# Mutating a helical minibinder against a Chloroflexota nucleotidyltransferase domain

The target was a nucleotidyltransferase domain-containing protein from Chloroflexota, possibly a single domain of a longer chain. Its binding site combined a helix (P56, A57, I60, E61, N64, S68, L72), strand residues (D45, L77, S79 to V83), loop aspartates (D43, D75) and a region around W87, Q91 and S93.

Target sequence: MSKATTAALQEVKQALIDLYGVRFNQLVLYGSYARGAATAASDVDLMVVLNDDVNPATEIERLNSTVSDICLRHDLLISTFPVSLVWFEQQRSPLFLNIRREGVPL

The binder had 75 residues and met the target with two helices.

Starting binder sequence: MSEENKELIEFLKEINIEVAFGINKNFQKAVKLVRKLSPNPELYKLVQKFGEELIKIFKEMEEEMDEIVKIIEKQ

Modelled complex:
């Protein structure tokens, strides 16, 4: 992963810490970037783990507002998926199984 | 509440979140392209308004899912 991409993800992490405060648990890279299979067309897939319950529409709205400018400035497609810590630890769908196996905490 | 009903509720909540995430992910790709290829502030405002309508739809979906869950919980 390039220095430029790493800097963008650190900026995203700091923005999320500022936005969520004590609700913020961790940011996890998954998908093609975590596997080392990313292309120029690939999204940077980030799971945003929060310590409390997650309302999808509310969190998507907050995340879109926070991340859009970072995406433009760094010319990246950054996709955020908000989940509760309970779901992150316990859900058994293929998505969560792959994240627990391959995900890279940032 | 039965274990089958608990599993059904968790399945419905998971689907609701994954559908909202999938739609938003694809819409944000379009937002980035519009901002990159057409840095017109008025066009960006219109795309943001469309995004606000998507959020309203996600909130309506959550409300309807909550009603379905309440019915299941009473069984």
């Amino acid at each position: 992963m390039s220095k430029a991409t790493t800097a963008a993800l650190q900026e995203v992490k700091q923005a999320l810490i500022d936005l969520y405060g004590v609700r913020f648990n961790q940011l996890v890279l998954y998908g093609s970037y975590a596997r080392g299979a990313a292309t120029a067309a690939s999204d940077v897939d980030l799971m945003v783990v929060l310590n409390d319950d997650v309302n999808p529409a509310t969190e998507i709205e907050r995340l879109n507002s926070t991340v859009s400018d970072i995406c433009l400035r760094h010319d990246l497609l950054i996709s955020t998926f908000p989940v509760s810590l309970v779901w992150f630890e316990q859900q058994r769908s293929p998505l969560f199984l792959n994240i627990r196996r391959e995900g890279v905490p940032l | 509440m039965s274990e089958e009903n608990k599993e059904l509720i968790e399945f419905l909540k998971e689907i609701n979140i994954e559908v909202a995430f999938g739609i938003n992910k694809n819409f944000q790709k379009a937002v980035k392209l519009v901002r990159k290829l057409s840095p017109n502030p008025e066009l960006y405002k219109l795309v943001q308004k469309f995004g606000e309508e998507l959020i309203k739809i996600f909130k309506e979906m959550e409300e309807e899912m909550d009603e379905i869950v309440k019915i299941i919980e009473k069984q």

All structures and effects described here came from computation, and none was measured. Each step mutated the parent, the best design up to that point. Mutations always refer to the binder.

## Step 1: A20L, F21V, V31L and K32R

Together, these helix 1 mutations were predicted to boost binding. A20 had only grazed target I60, whereas leucine packed against target P56, A57 and I60, plausibly filling a nonpolar space. V21 kept target F81 but gave up T80, L31 brushed target L72, and R32 preserved the salt bridge to target D75. No mutation could be credited alone, and all four were carried forward.

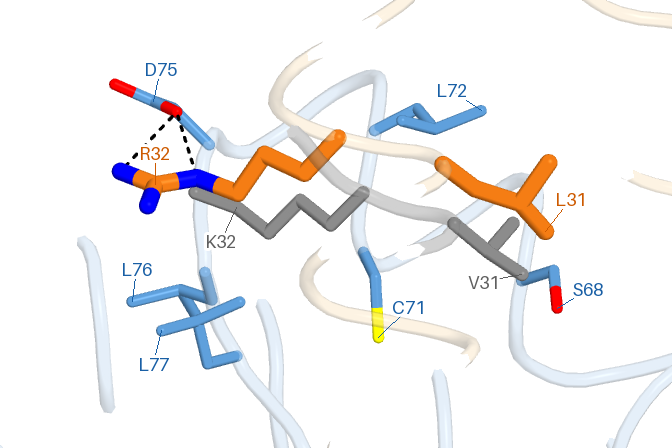
K32R and V31L near target L72, D75 and L77, with old side chains gray, new ones orange and target residues blue. These views use one predicted model apiece and draw its polar contacts as dashes; the discussion ignores those that don't recur across predictions.

## Step 2: E10H and R32E

Predicted affinity fell with E10H and R32E. Histidine lost the hydrogen bond that E10 had made to target W87. Glutamate at position 32 replaced a salt bridge with a negative charge close to target D75, making repulsion a likely contributor.

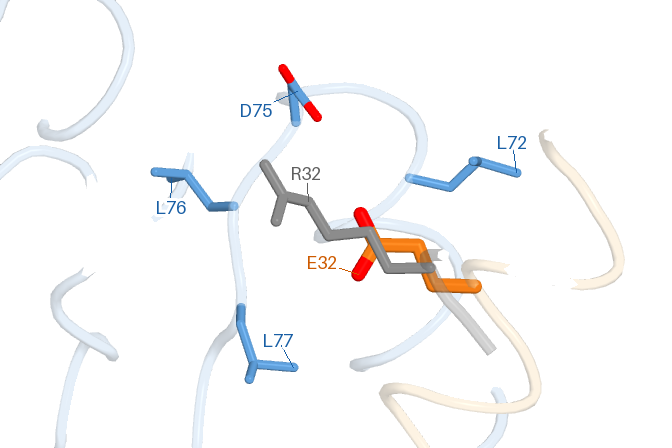
R32E beside target L72, D75, L76 and L77.

## Step 3: V21I and Q28N

The design carrying V21I and Q28N ranked far lower, and no reliable bound structure emerged. In the parent, V21 rested on target F81 and Q28 hydrogen-bonded to target N64 and S68. The shorter asparagine may have fallen short of these partners, but there were no dependable contacts to confirm this.

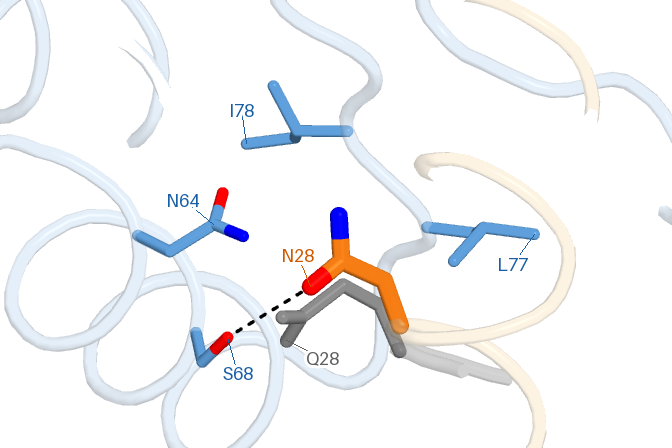
Q28N with target N64, S68, L77 and I78.

## Step 4: L31I, Y44N, K59E and E62T

This set was predicted to be very harmful and left the binder's placement uncertain. L31 had lightly touched target L72. On helix 2, Y44 had packed on that leucine, K59 had paired with target E61, and E62 had hydrogen-bonded to target N55 and the A57 backbone. Reversing the charge facing E61 was one plausible cause among several.

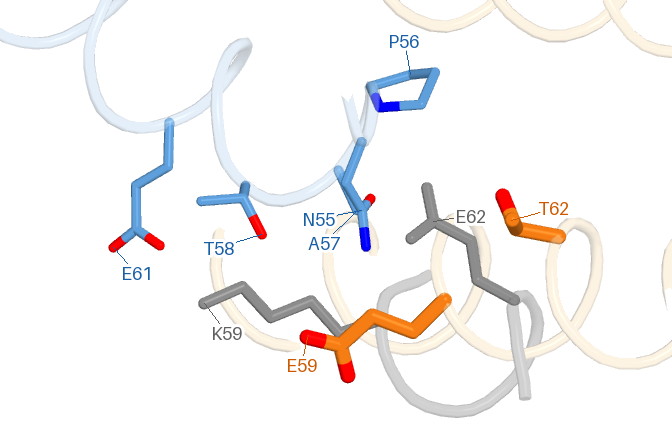
K59E and E62T near target N55, A57, T58 and E61.

## Step 5: K36R, I55V, K56I and E62L

These four mutations came out far behind in the prediction. R36 kept the salt bridge to target D75, and I56 only skimmed target E61. The smaller V55 retained E61 but lost target A57 and I60. Leucine at position 62 could not make glutamate's hydrogen bonds and lost steady contact, so helix 2 was probably less well anchored.

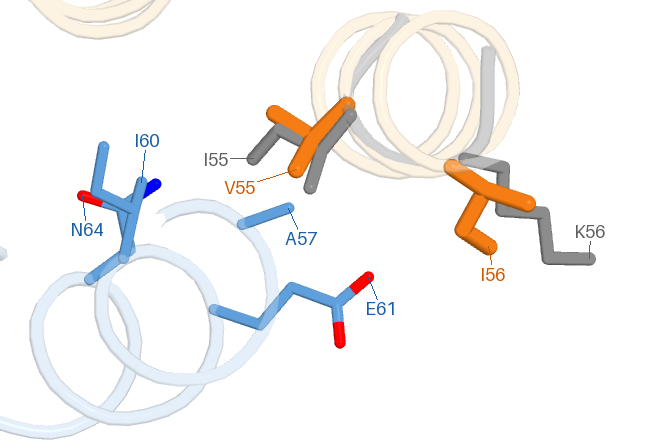
I55V and K56I facing target A57, I60, E61 and N64.

## Step 6: E14I and K59T

E14I with K59T was predicted to diminish binding. E14 had packed on target W87 and F96 and hydrogen-bonded to Q91 and S93. Isoleucine still packed in this region but lacked the polar group for those bonds. The short, neutral T59 lost the salt bridge to target E61. Either loss could have mattered.

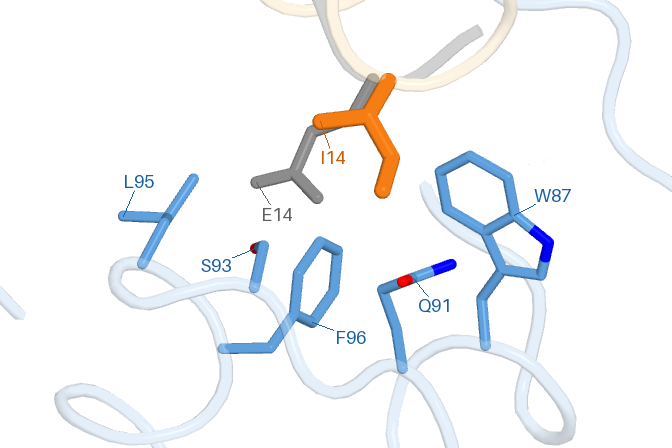
E14I among target W87, Q91, S93 and F96.

## Step 7: F27Y and K59N

With F27Y and K59N, the design ranked lower. Neither aromatic residue at position 27 made steady target contact. N59 still lay against target A57 but could not form a salt bridge with E61, and binder E62 lost its bond to the A57 backbone. This suggested a need for lysine's charge and reach.

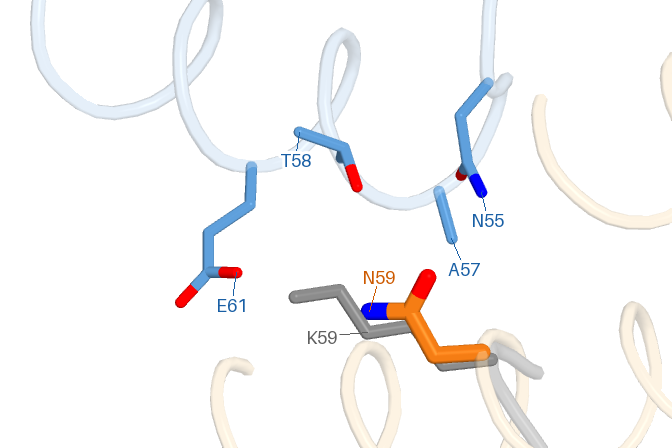
K59N near target N55, A57, T58 and E61.

## Step 8: E10N and N16F

The pairing of E10N and N16F came out ahead in the prediction, and both entered the parent. The local contacts did not explain why: N10 lost the hydrogen bond to target W87, and position 16 had no steady partner before or after. Farther along helix 1, K29 regained a salt bridge to target D43 that had disappeared in step 1.

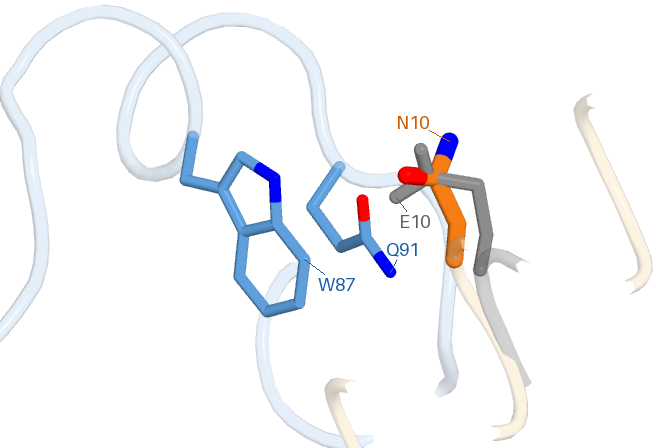
E10N beside target W87 and Q91.

## Step 9: V19I and N24Q

V19I and N24Q together were predicted to be harmful. Position 19 stayed out of contact. N24 had packed on target I60 and hydrogen-bonded to N64, but the longer glutamine bonded to target T80 instead. Binder E14 lost contacts with target W87 and Q91, and E18 left target F81, suggesting that helix 1 had shifted.

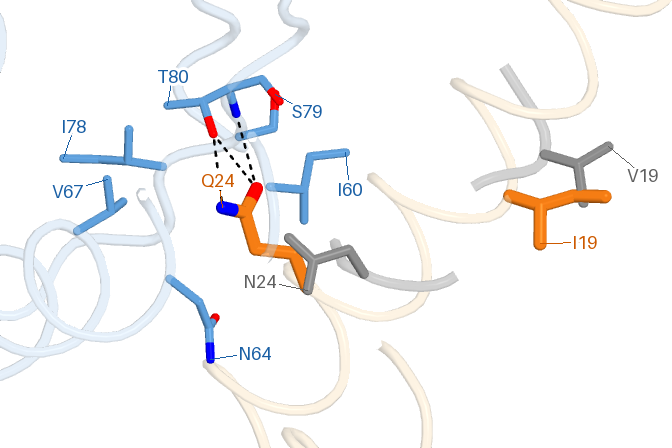
N24Q and V19I with target I60, N64 and T80.

## Step 10: K13R and Y44I

K13R plus Y44I was predicted to be harmless but brought no gain, so the parent was retained. Arginine packed on target W87 as lysine had, while I44 no longer reached target L72. Binder L20 lost some packing, which new hydrogen bonds from R32 and R35 to the target may have offset.

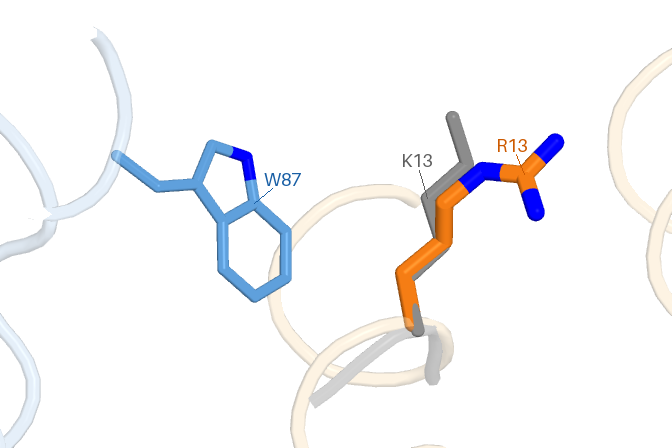
K13R against target W87.

## Step 11: L20T and K29E

Introducing L20T and K29E lowered predicted affinity. The smaller, more polar threonine kept target A57 and I60 but lost P56. E29 still packed on target L77 but gave up the salt bridge to D43. Reduced nonpolar coverage and an acid facing an acidic patch were both reasonable explanations.

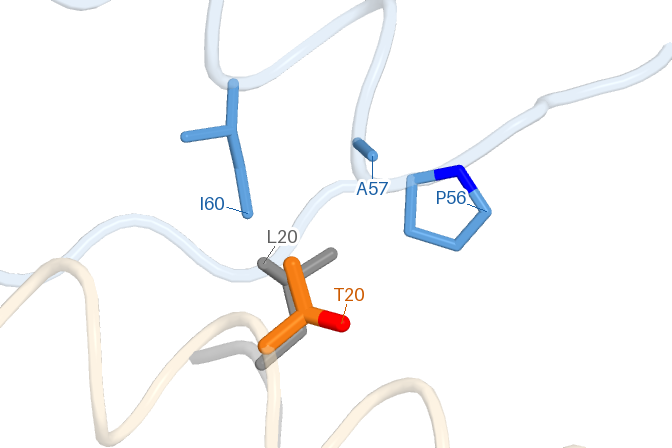
L20T over target P56, A57 and I60.

## Step 12: N24D and Q28F

The N24D and Q28F variant ranked lower. Aspartate preserved asparagine's contacts with target I60 and N64, though it added a charge there. Phenylalanine packed on target N64 and S68 where glutamine had hydrogen-bonded, and a nonpolar ring may have been a poor match for these polar residues.

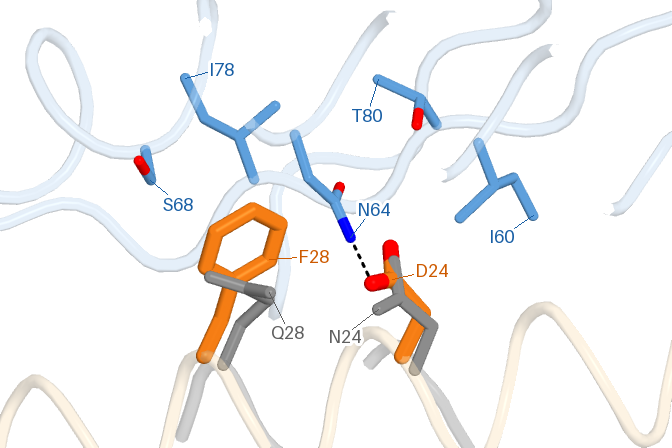
Q28F and N24D near target I60, N64 and S68.

## Step 13: Q48K and D66N

These helix 2 mutations were predicted to be helpful, and both were kept. N66 hydrogen-bonded to target N55, whereas aspartate had made no steady contact. Position 48 had no regular partner in either form. Elsewhere, binder N10 gained a hydrogen bond to target W87. Both mutations made the binder less negative, which may have suited the acidic site, but their effects were not separated.

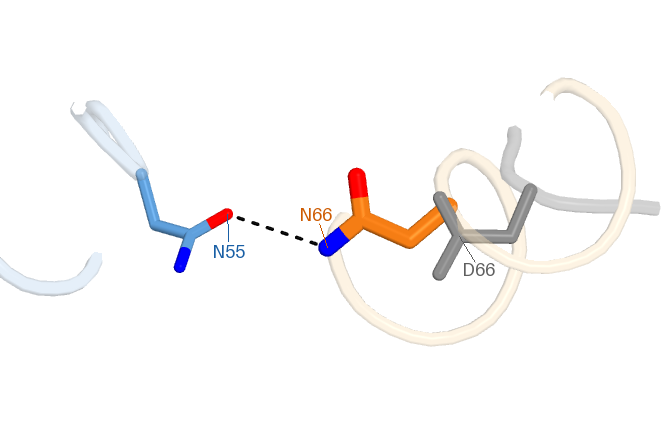
D66N beside target N55.

## Step 14: Q28R and K59S

Q28R combined with K59S came out behind in the prediction. The longer R28 exchanged the hydrogen bond to target S68 for one to the I78 backbone. Serine only grazed target A57, T58 and E61, where lysine had packed and formed a salt bridge, consistent with the earlier replacements of K59.

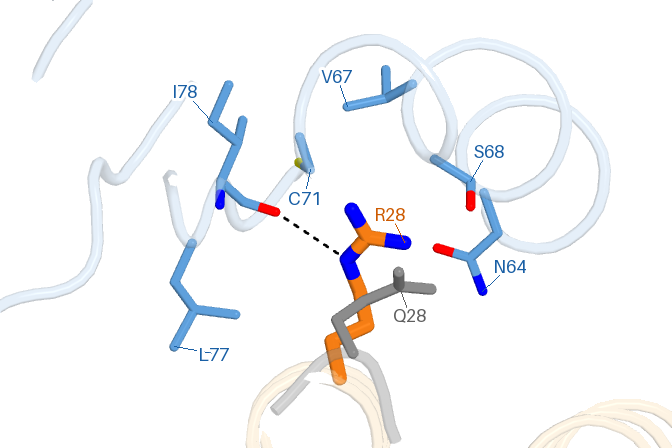
Q28R among target N64, S68, L77 and I78.

## Step 15: N10L, F16M, R32Y and K36R

Predicted affinity fell sharply with this group. L10 lost the hydrogen bonds to target W87 and Q91, and M16 lost the contact with target A57 that F16 had by then acquired. Y32 hydrogen-bonded to target D75 but lacked the charge for a salt bridge, while R36 kept its own. The losses along helix 1 may have added up.

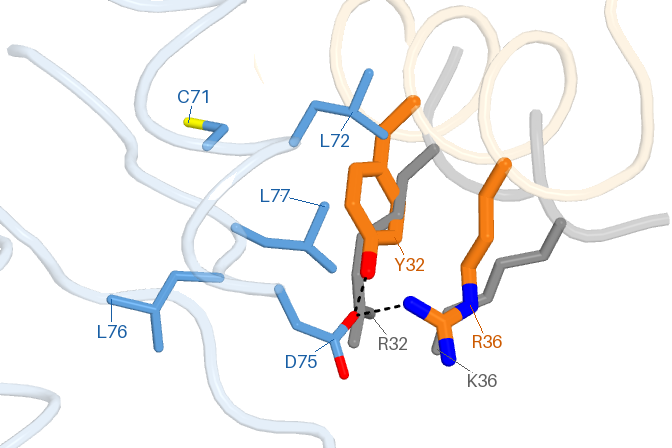
R32Y and K36R near target L72, D75 and L77.

## Step 16: I55F and I57G

I55F and I57G were predicted to diminish binding. F55 added packing on target I60 to the existing contact with E61, yet binder Q28 lost its bond to target S68. Position 57 made no steady target contact, but glycine tends to destabilize helices and may have weakened helix 2.

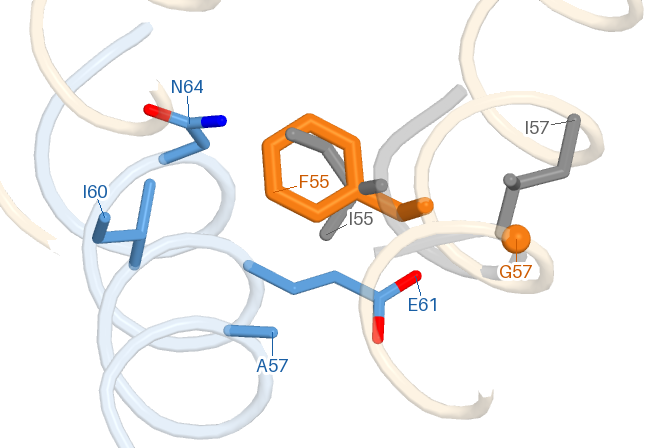
I55F and I57G with target A57, I60, E61 and N64.

## Step 17: E18D, L20I, E62D and N66T

Although chemically conservative, these mutations ranked lower. D18 only brushed target F81, on which E18 had packed, and I20 kept target I60 but lost P56 and A57. D62 bonded to target N55 instead of A57 and T58, while T66 lost its bond to N55. Each new side chain had less reach, which probably loosened the fit.

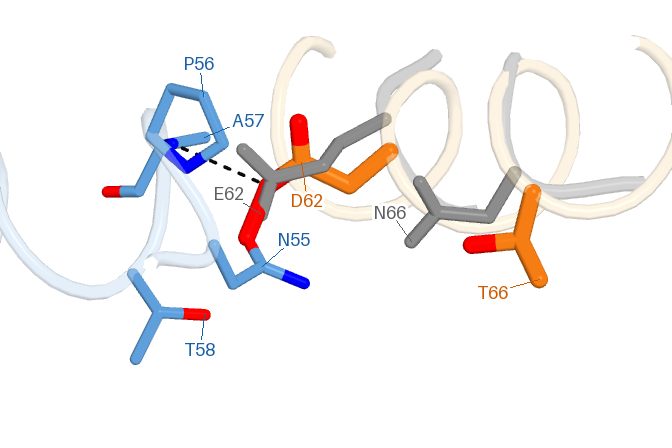
E62D and N66T near target N55, A57 and T58.

## Step 18: N10D, N24Q, K29R and L33E

This combination was predicted to be harmful. D10 and R29 reproduced the old contacts, and position 33 stayed out of contact. As in step 9, Q24 left target I60 and N64 for T80, and here binder Q28 also lost target S68. The recurrence implicated the longer side chain at position 24 without proving it responsible.

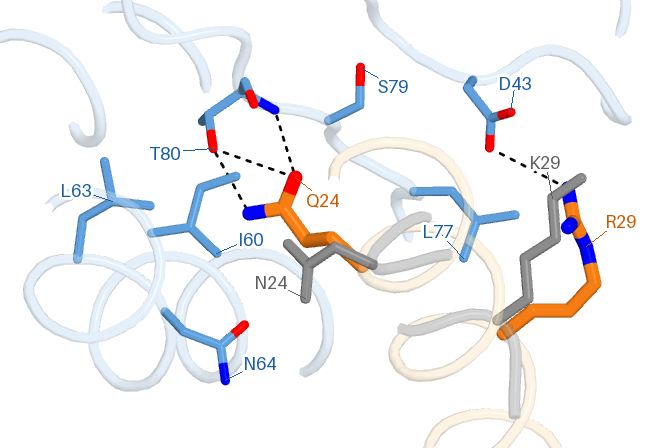
N24Q and K29R with target D43, I60, N64, L77 and T80.

## Final design

The best design was that of step 13, carrying E10N, N16F, A20L, F21V, V31L, K32R, Q48K and D66N. It ranked far higher than the start, and its interface was predicted with confidence.

Final binder sequence: MSEENKELINFLKEIFIEVLVGINKNFQKALRLVRKLSPNPELYKLVKKFGEELIKIFKEMEEEMNEIVKIIEKQ

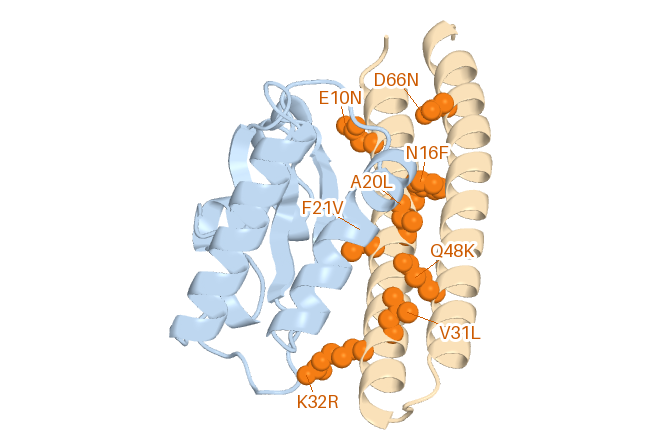
The final complex, with the target pale blue, the binder pale orange and side chains that differ from the start as orange spheres.

## What the predictions favored

On helix 1, the predictions favored a nonpolar center, with leucine at 20 covering target P56, A57 and I60, and I17 and V21 against target F81. Polar residues flanked it: binder N10 and E14 bonded around target W87, Q91 and S93, while N24 and Q28 had suitable lengths for target N64 and S68. Basic side chains at 25, 29, 32 and 36 matched the acidic patch of target D43, D45 and D75.

On helix 2, the favored pattern was lysine at 59 for target E61, glutamate at 62 for target A57 and T58, and asparagine at 66 for target N55.

The predictions argued against acids at 29, 32 or 59, short neutral residues at 59, nonpolar replacements for hydrogen-bonding residues, glutamine at 24, β-branched residues at 20 and glycine within helix 2. Because every step combined mutations, these preferences remained inferences, best supported where they recurred, as at positions 24, 28, 59 and 62.